Scientist: How does a nanobody grip a surface where greasy leucine, methionine and proline side chains sit among charged groups and strand backbone? That is the problem at this site on GTP-dependent dephospho-CoA kinase from a Nitrososphaerota archaeon.

The target is: MEVKNLPEKYRDFLKRPFGELITSSKPSLQEINSIIKDPSYLITVGDASSENISELGIKSNIQIIDLMERRNKRTFPNLTWNEKRSINNPPGTLSTESIILLRDLIKQKIDSLIIVDGEEDLLALPSILFAPINAHVLYGQPNEGLVIVSITESLKVKVYDILSEMGFDKNILKY

The starting nanobody, numbered sequentially rather than by an antibody scheme, is: EVQLVESGGGVVQPGGSLRLSCVASRIISDFYIMAWYRQTPGNQRDWLATINSYDRTYYADSVKGRFTVSRDNAKNTVYLQMNSLRPEDTALYYCRDLMEDYWGQGTLVTVSS

In silico complex, binder last:
Amino acid sequence: MEVKNLPEKYRDFLKRPFGELITSSKPSLQEINSIIKDPSYLITVGDASSENISELGIKSNIQIIDLMERRNKRTFPNLTWNEKRSINNPPGTLSTESIILLRDLIKQKIDSLIIVDGEEDLLALPSILFAPINAHVLYGQPNEGLVIVSITESLKVKVYDILSEMGFDKNILKY
Amino acid sequence: EVQLVESGGGVVQPGGSLRLSCVASRIISDFYIMAWYRQTPGNQRDWLATINSYDRTYYADSVKGRFTVSRDNAKNTVYLQMNSLRPEDTALYYCRDLMEDYWGQGTLVTVSS
């Protein structure tokens, strides 16, 4: 399995939200709809963000969880899905396997739950890269709330550069 | 098909220790996330601890510092080391494969003087 480490210089960059931040532990439907006005494609990254969105009745096309953010939780996340995939993604890394899976599911419009053995947070990067223009990627910002990323070409270019600098082959990154 | 078998339960005095084992009947795939739960009569199963393939662990506040989850891939086994046991730890203990959603049959732990 081929994996790449995130360079130290990008750790501080990734601590800043890529999108609009809702500073609530449980975002309301009104708060989400104020940002996602015309939803077309939705990716949630993280157990809490995926559950919060599902509980509001919003269907996500891709849900990415690691089952480790279940501190003080009694049950499996309350989610629904059409397809389920499992991948390895070692902590602090991003695997080529994860990038290829996300690329293929997104391009083929196969709505899926992805369960990550390891850590799932860096999968937000290929999610942003491969999601269609005007799609949304939602992820939790620790101790701050929910980030909603609206996908633009300029953001895809920025993420492409990050993934390229991490050492991934440009053919894998082609979006 | 995977079968999970817990063992190591028994009767111990308060303050004692036990180590529970959970053995899978065949090799769990490279993609596994395992958890321990416990259940008292008339209540739902309560989550205790989770471990993934990279030895990342999470614990419920009620057992943090007293219980340690670990695994031995060569034996296809997950362990729960339980220290400083209290009467309220008396329960039926289950392991669960969170990836495939399989449960074991449980092993009884009784903490009493």
């Amino acid at each position: 399995m081929e994996v790449k480490n995130l360079p130290e210089k990008y750790r501080d960059f990734l601590k800043r939200p890529f999108g609009e931040l809702i500073t609530s532990s449980k975002p309301s439907l009104q708060e989400i709809n104020s940002i996602i006005k015309d939803p077309s494609y939705l990716i949630t990254v993280g157990d809490a963000s995926s559950e919060n969105i599902s509980e509001l009745g919003i269907k996500s096309n891709i849900q990415i969880i690691d089952l480790m953010e279940r501190r003080n939780k009694r049950t499996f996340p309350n989610l629904t899905w059409n397809e389920k995939r499992s991948i390895n993604n070692p902590p602090g890394t991003l695997s080529t396997e994860s990038i290829i899976l996300l690329r293929d599911l997104i391009k083929q419009k196969i709505d899926s739950l992805i369960i990550v053995d390891g850590e799932e947070d860096l999968l937000a990067l290929p999610s942003i890269l491969f999601a269609p223009i005007n799609a949304h990627v939602l992820y939790g910002q620790p101790n701050e709330g929910l980030v909603i990323v609206s996908i633009t070409e300029s953001l895809k270019v920025k993420v492409y550069d990050i993934l390229s600098e991490m050492g991934f082959d440009k053919n894998i990154l082609k979006y | 098909e995977v079968q999970l078998v817990e063992s190591g339960g028994g009767v111990v005095q308060p303050g004692g220790s036990l180590r529970l084992s959970c053995v899978a009947s065949r090799i769990i795939s490279d993609f596994y996330i395992m958890a321990w739960y416990r259940q008292t009569p008339g209540n739902q199963r309560d989550w205790l601890a989770t471990i993934n393939s990279y030895d990342r662990t999470y614990y419920a506040d009620s057992v943090k510092g007293r219980f340690t989850v670990s695994r031995d891939n060569a034996k296809n086994t997950v362990y729960l080391q339980m220290n400083s046991l209290r009467p309220e730890d008396t329960a039926l203990y289950y392991c669960r494969d969170l990836m495939e959603d399989y449960w074991g049959q449980g092993t009884l732990v009784t903490v009493s003087s």

Colleague: It has to cover the nonpolar patches while giving buried polar groups partners. Every structure and outcome here is a computed prediction, with no binding measured.

Scientist: Take Y32L in CDR1, where the tyrosine's backbone hydrogen-bonds to target D117. This candidate and the start bind about equally: true or false?

Colleague: True, as predicted, so the start remains the working design. Leucine keeps that bond, which presumably needs no aromatic ring.

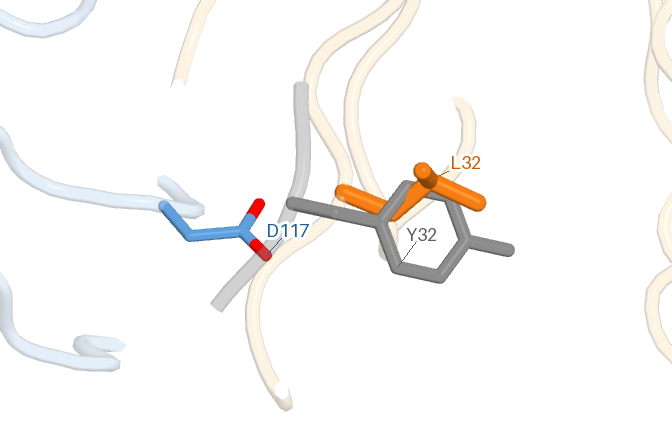
Y32L beside target D117, with the old side chain gray, the new one orange and target residues blue. These views use one predicted model apiece and draw its polar contacts as dashes; the text goes by what most predictions agree on, which may be fewer bonds.

Scientist: In CDR2, Y58 rests against target M68 and E69. Should Y58K count as a gain in binding?

Colleague: Yes, a predicted gain, and it becomes the working design. Lysine keeps only the M68 contact, while binder R96 gains a hydrogen bond to target T75. Two polar links disappear elsewhere, so the contacts don't clearly explain the improvement.

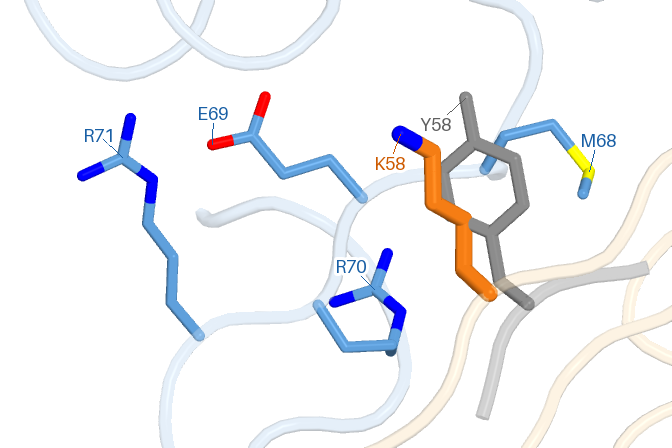
Y58K with target M68, E69, R70 and R71.

Scientist: Next come F31I, Y32H and D55G. F31 lies along target S86, I87 and N88, Y32 has its backbone bond, and D55 has no lasting partner. Does binding get worse or better?

Colleague: Better in the prediction, and all three carry forward. I31 and G55 make no steady contact, and H32 only grazes target D117. Glycine might ease the CDR2 turn, but no substitution can be credited individually.

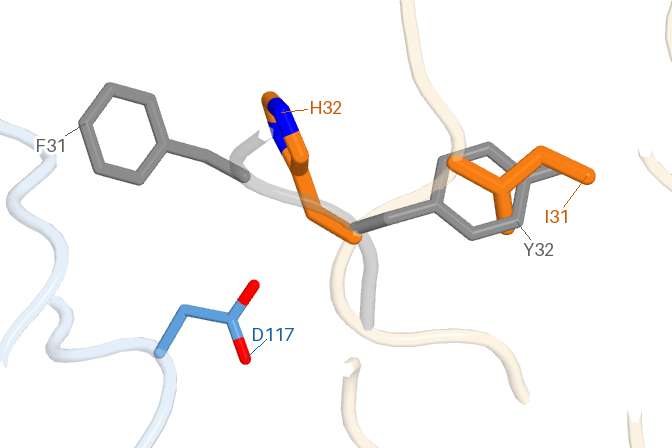
F31I and Y32H near target D117, with the old binder laid onto the new pose.

Scientist: Binder Y54 covers target P90, P91, D117 and G118, and K58 touches target M68. In CDR3, M99 meets target S86, I115 and D117, its backbone bonding to K84. Are Y54V, K58F and M99W likely to make the binder stickier?

Colleague: No, it is predicted to be far less sticky, and we drop them. No reliable pose emerges, so there are no new contacts to interpret.

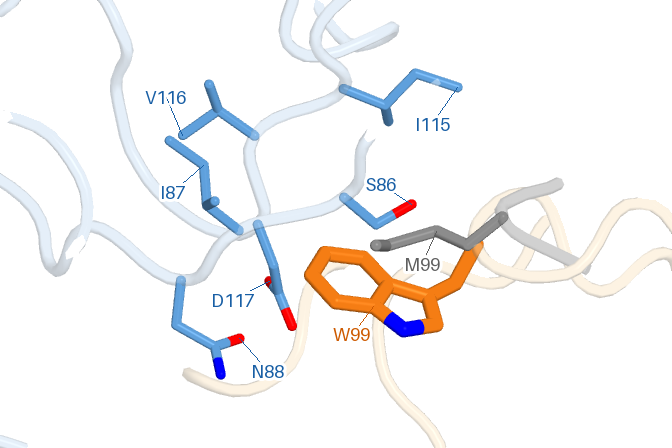
M99W among target S86, I87, N88, I115 and D117.

Scientist: Y54T and M99T change two of those positions, and T57L replaces a threonine that brushes target M68. Does this candidate cost us anything?

Colleague: Yes, much predicted binding, so the working design stands. T54 only skims target P91 and D117, T99 keeps just its backbone bond, and L57 stays marginal. Small polar threonines plausibly leave both patches poorly covered.

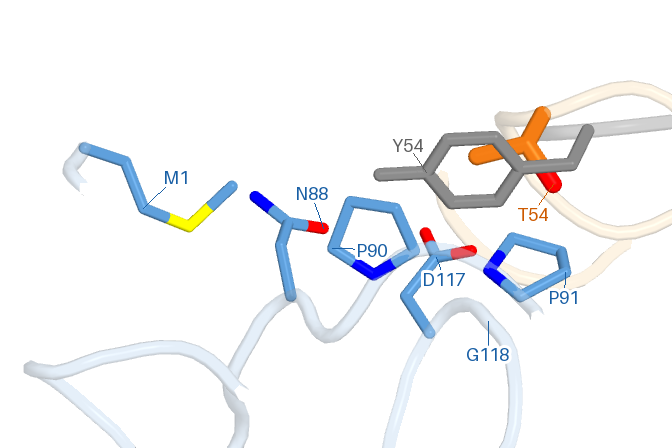
Y54T near target P90, P91, D117 and G118.

Scientist: Binder S53 hydrogen-bonds to target D117 through backbone and side chain, and binder L98 leans on target L67. True or false: with S53D and L98Y, it no longer binds as well?

Colleague: True, predicted binding is far weaker, and neither is kept. The pose is uncertain. An aspartate facing target D117 could be repelled, though the bulky tyrosine may also contribute.

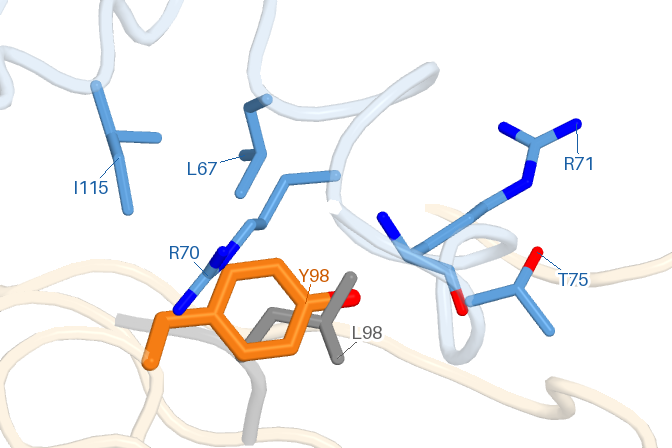
L98Y with target L67, R70, R71, T75 and I115.

Scientist: Consider Y54L, T57R and R96N. Y54 covers the target's prolines, T57 grazes target M68, and R96 hydrogen-bonds to target T75. My claim is that binding stays about equal.

Colleague: False, it is computed to be much worse, so we set these aside. With no dependable placement of the binder, the cause is unresolved.

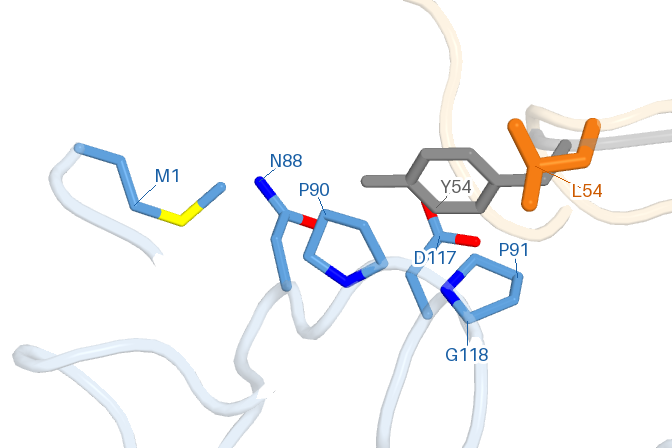
Y54L beside target P90, P91, D117 and G118.

Scientist: Y54M and L98I keep hydrophobic side chains where the binder meets the target's prolines and L67, respectively. Is that a gain in binding?

Colleague: No, a large predicted loss, and the working design stays. The model finds no convincing arrangement. Greasiness alone seems insufficient at one or both positions.

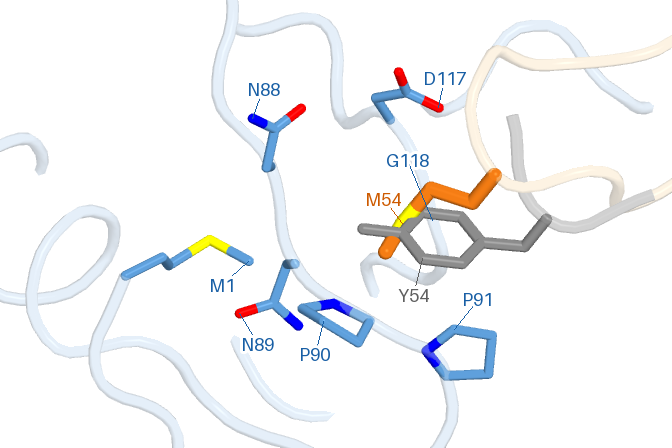
Y54M with target N88, P90, P91, D117 and G118.

Scientist: T57I alters the glancing contact with target M68, and L98R replaces the leucine against target L67. Worse or better?

Colleague: Most likely neither, by the prediction, so they aren't adopted. R98 still lies against target L67 and hydrogen-bonds to its backbone, while I57 remains peripheral. Arginine's long hydrocarbon stem may stand in for leucine, with gains and losses elsewhere perhaps cancelling.

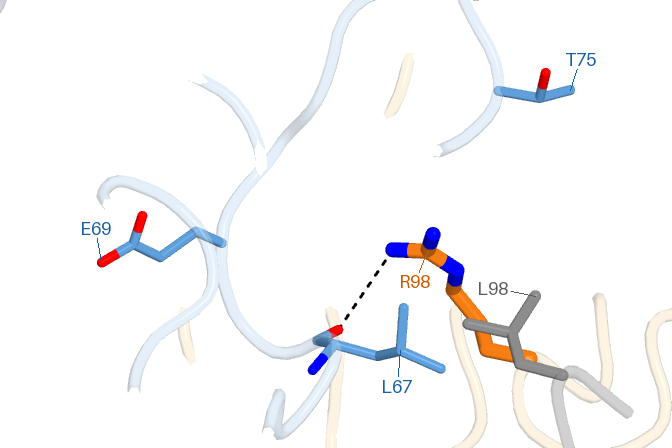
L98R near target L67, E69 and T75.

Scientist: In CDR3, R96 bonds to target T75, while M99 contacts target K84, S86, I115 and D117. Would R96S with M99L make the binder stickier?

Colleague: Yes, it is expected to be stickier, and this becomes the working design. S96 has no stable partner, and L99 keeps target S86 and I115. Binder framework Y37 moves its hydrogen bond from target T75 to R70. Leucine may fit the strands better, or removing arginine may free Y37; the pair doesn't separate these possibilities.

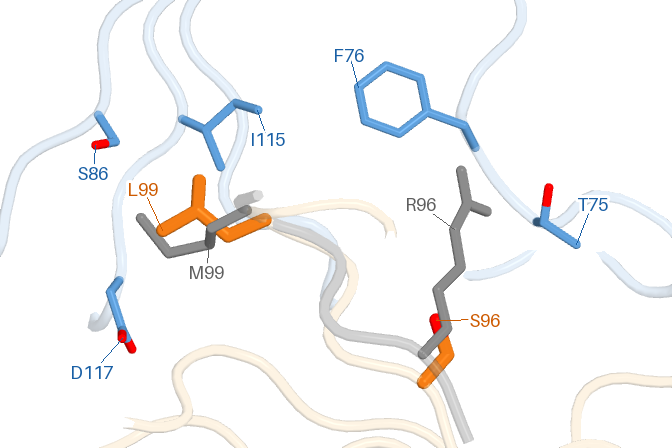
M99L and R96S with target T75, F76, S86, I115 and D117.

Scientist: In CDR1, I33 nestles against target L67 and D117. Does I33L cost anything when S96R also restores arginine in place of the unengaged serine?

Colleague: Yes, modelled binding drops sharply, and both are discarded. R96 regains a bond to target T75, but L33 touches only target L67. Losing the D117 packing may matter.

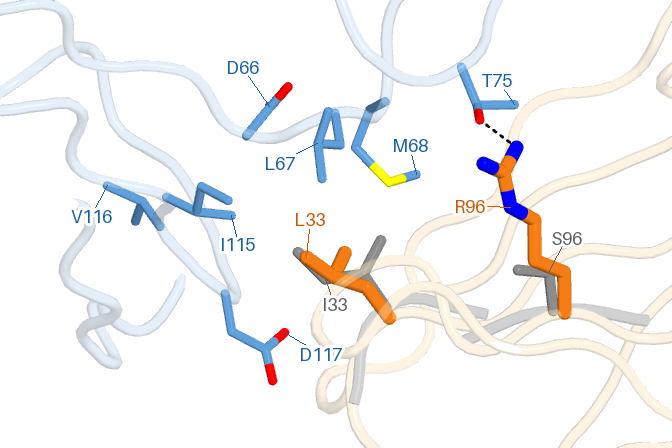
I33L and S96R with target L67, M68, T75 and D117.

Scientist: Then take I33L alone, at that same contact with target L67 and D117. True or false: it binds less well than the working design?

Colleague: True, far less well in the prediction, so isoleucine stays. Leucine again loses target D117, despite binder H32 gaining a hydrogen bond there. These side chains are isomers, which suggests that shape matters: isoleucine branches nearer the backbone and may fill space that leucine misses.

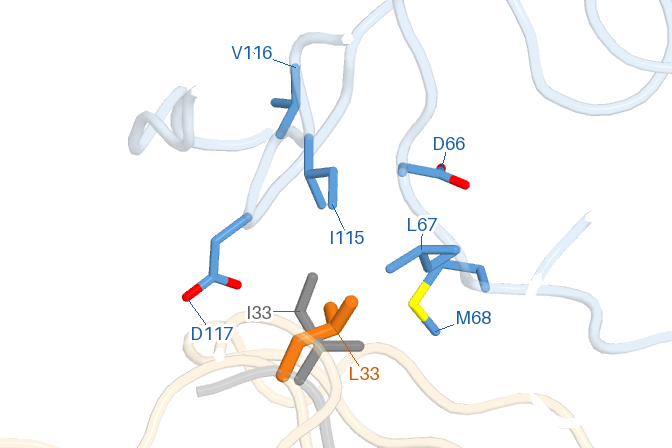
I33L among target D66, L67, M68, I115, V116 and D117.

Scientist: Now combine I33L with D30R, at a position lacking steady contact, and L99W, where leucine touches target S86 and I115. I claim this binds about as well as the working design.

Colleague: False, it is predicted to be far worse and isn't retained. W99 spreads over target S86, I87, N88 and D117, R30 brushes target N88, and L33 again misses target D117. I33L could explain the loss by itself, so tryptophan's effect is unclear.

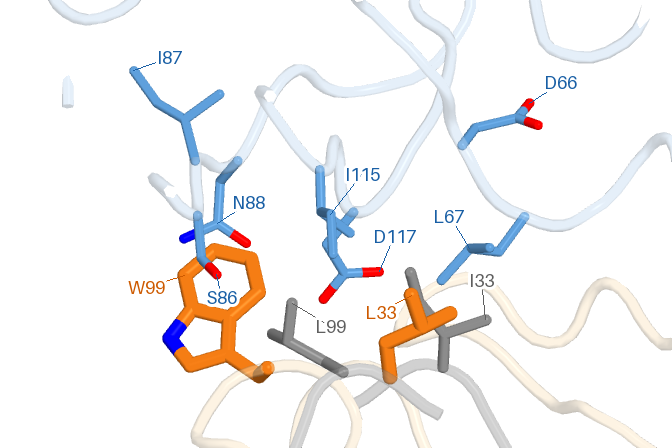
L99W and I33L with target L67, S86, I87, N88, I115 and D117.

Scientist: What about L99W on those strands, S96R at the unengaged serine, and Y54V over the target's prolines? Does that gain binding?

Colleague: No, computed binding falls steeply, and none carries forward. The binder shifts, with W99 again spread along the strands, R96 grazing target F76 and V54 reaching only target P91. Valine may be too short to replace the ring, although it isn't isolated here.

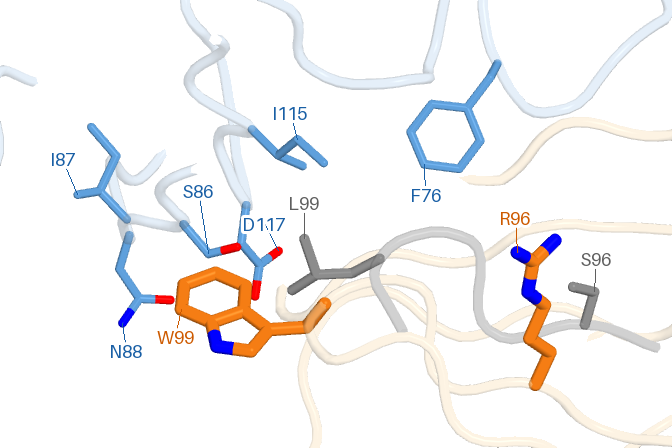
L99W and S96R near target F76, S86, I87, N88, I115 and D117.

Scientist: Binder N52 and R56 both touch target M68. N52 also hydrogen-bonds to target G118's backbone, and R56 forms salt bridges with target D66 and E119. With N52I and R56P, plus Y54F over the prolines, is binding worse or better?

Colleague: Much worse, the prediction says, so we keep the working design. No trustworthy pose results. Isoleucine and proline cannot supply those polar side-chain bonds, and proline may distort the loop, so we can't single out tyrosine's lost hydroxyl.

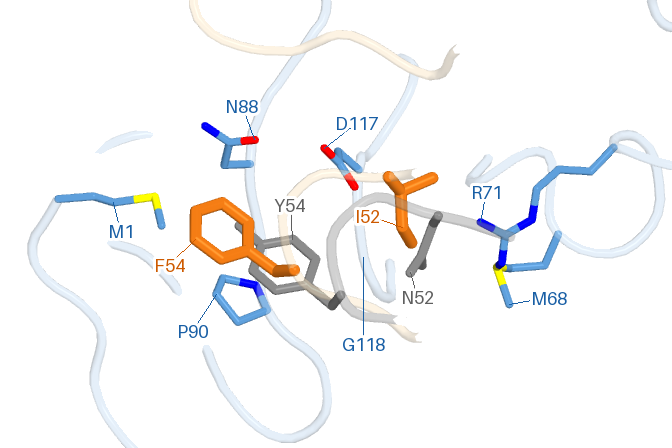
Y54F and N52I with target M68, P90, D117 and G118.

Scientist: Are I33L, Y54R and T57V likely to add stickiness? The old residues meet, in turn, the target's L67 and D117, its proline patch, and the edge of its M68.

Colleague: No, the candidate is predicted to be far less sticky and is dropped. Its placement is too uncertain to read, and I33L is already unfavorable alone.

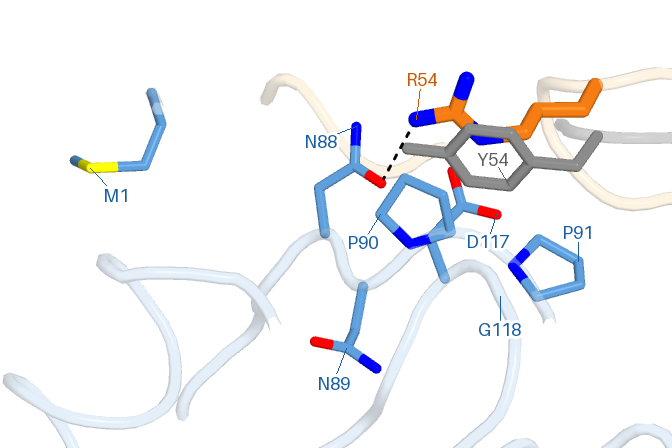
Y54R beside target N88, P90, P91, D117 and G118.

Scientist: Which design comes out best overall?

Colleague: The one carrying F31I, Y32H, D55G, Y58K, R96S and M99L. It is predicted to bind far better than the start, with a confidently modelled interface.

Its sequence is: EVQLVESGGGVVQPGGSLRLSCVASRIISDIHIMAWYRQTPGNQRDWLATINSYGRTKYADSVKGRFTVSRDNAKNTVYLQMNSLRPEDTALYYCSDLLEDYWGQGTLVTVSS

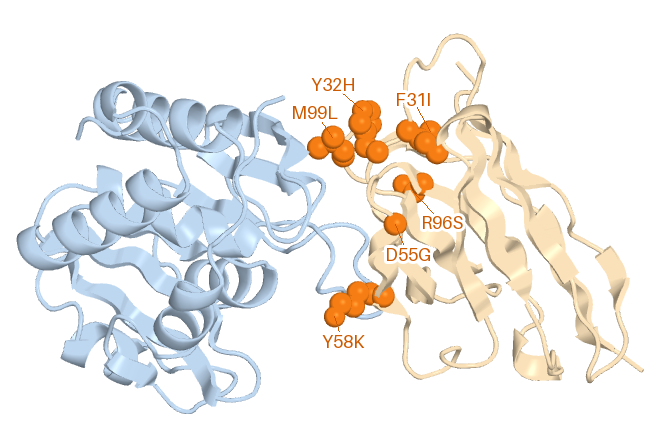
The final complex, with the target pale blue, the binder pale orange and side chains that differ from the start as orange spheres.

Scientist: So what does this target want from a binder?

Colleague: The predictions favor isoleucine at binder position 33, against target L67 and D117, and a CDR2 that combines polar bonds with packing. There, N52 bonds to target G118, S53 bonds to target D117, Y54 covers the prolines, and positive R56 pairs with target D66 and E119. Lysine is preferred to tyrosine at 58, beside target M68.

In CDR3, they favor L98 against target L67, with arginine apparently tolerated, and L99 on target S86 and I115. Framework Y37, W47 and W103 add aromatic contacts along the target's R70 to T75 loop.

The clearest thing to avoid is I33L. Be wary too of an acid at 53 or of replacing Y54: every such candidate fares far worse in prediction, though always alongside other substitutions.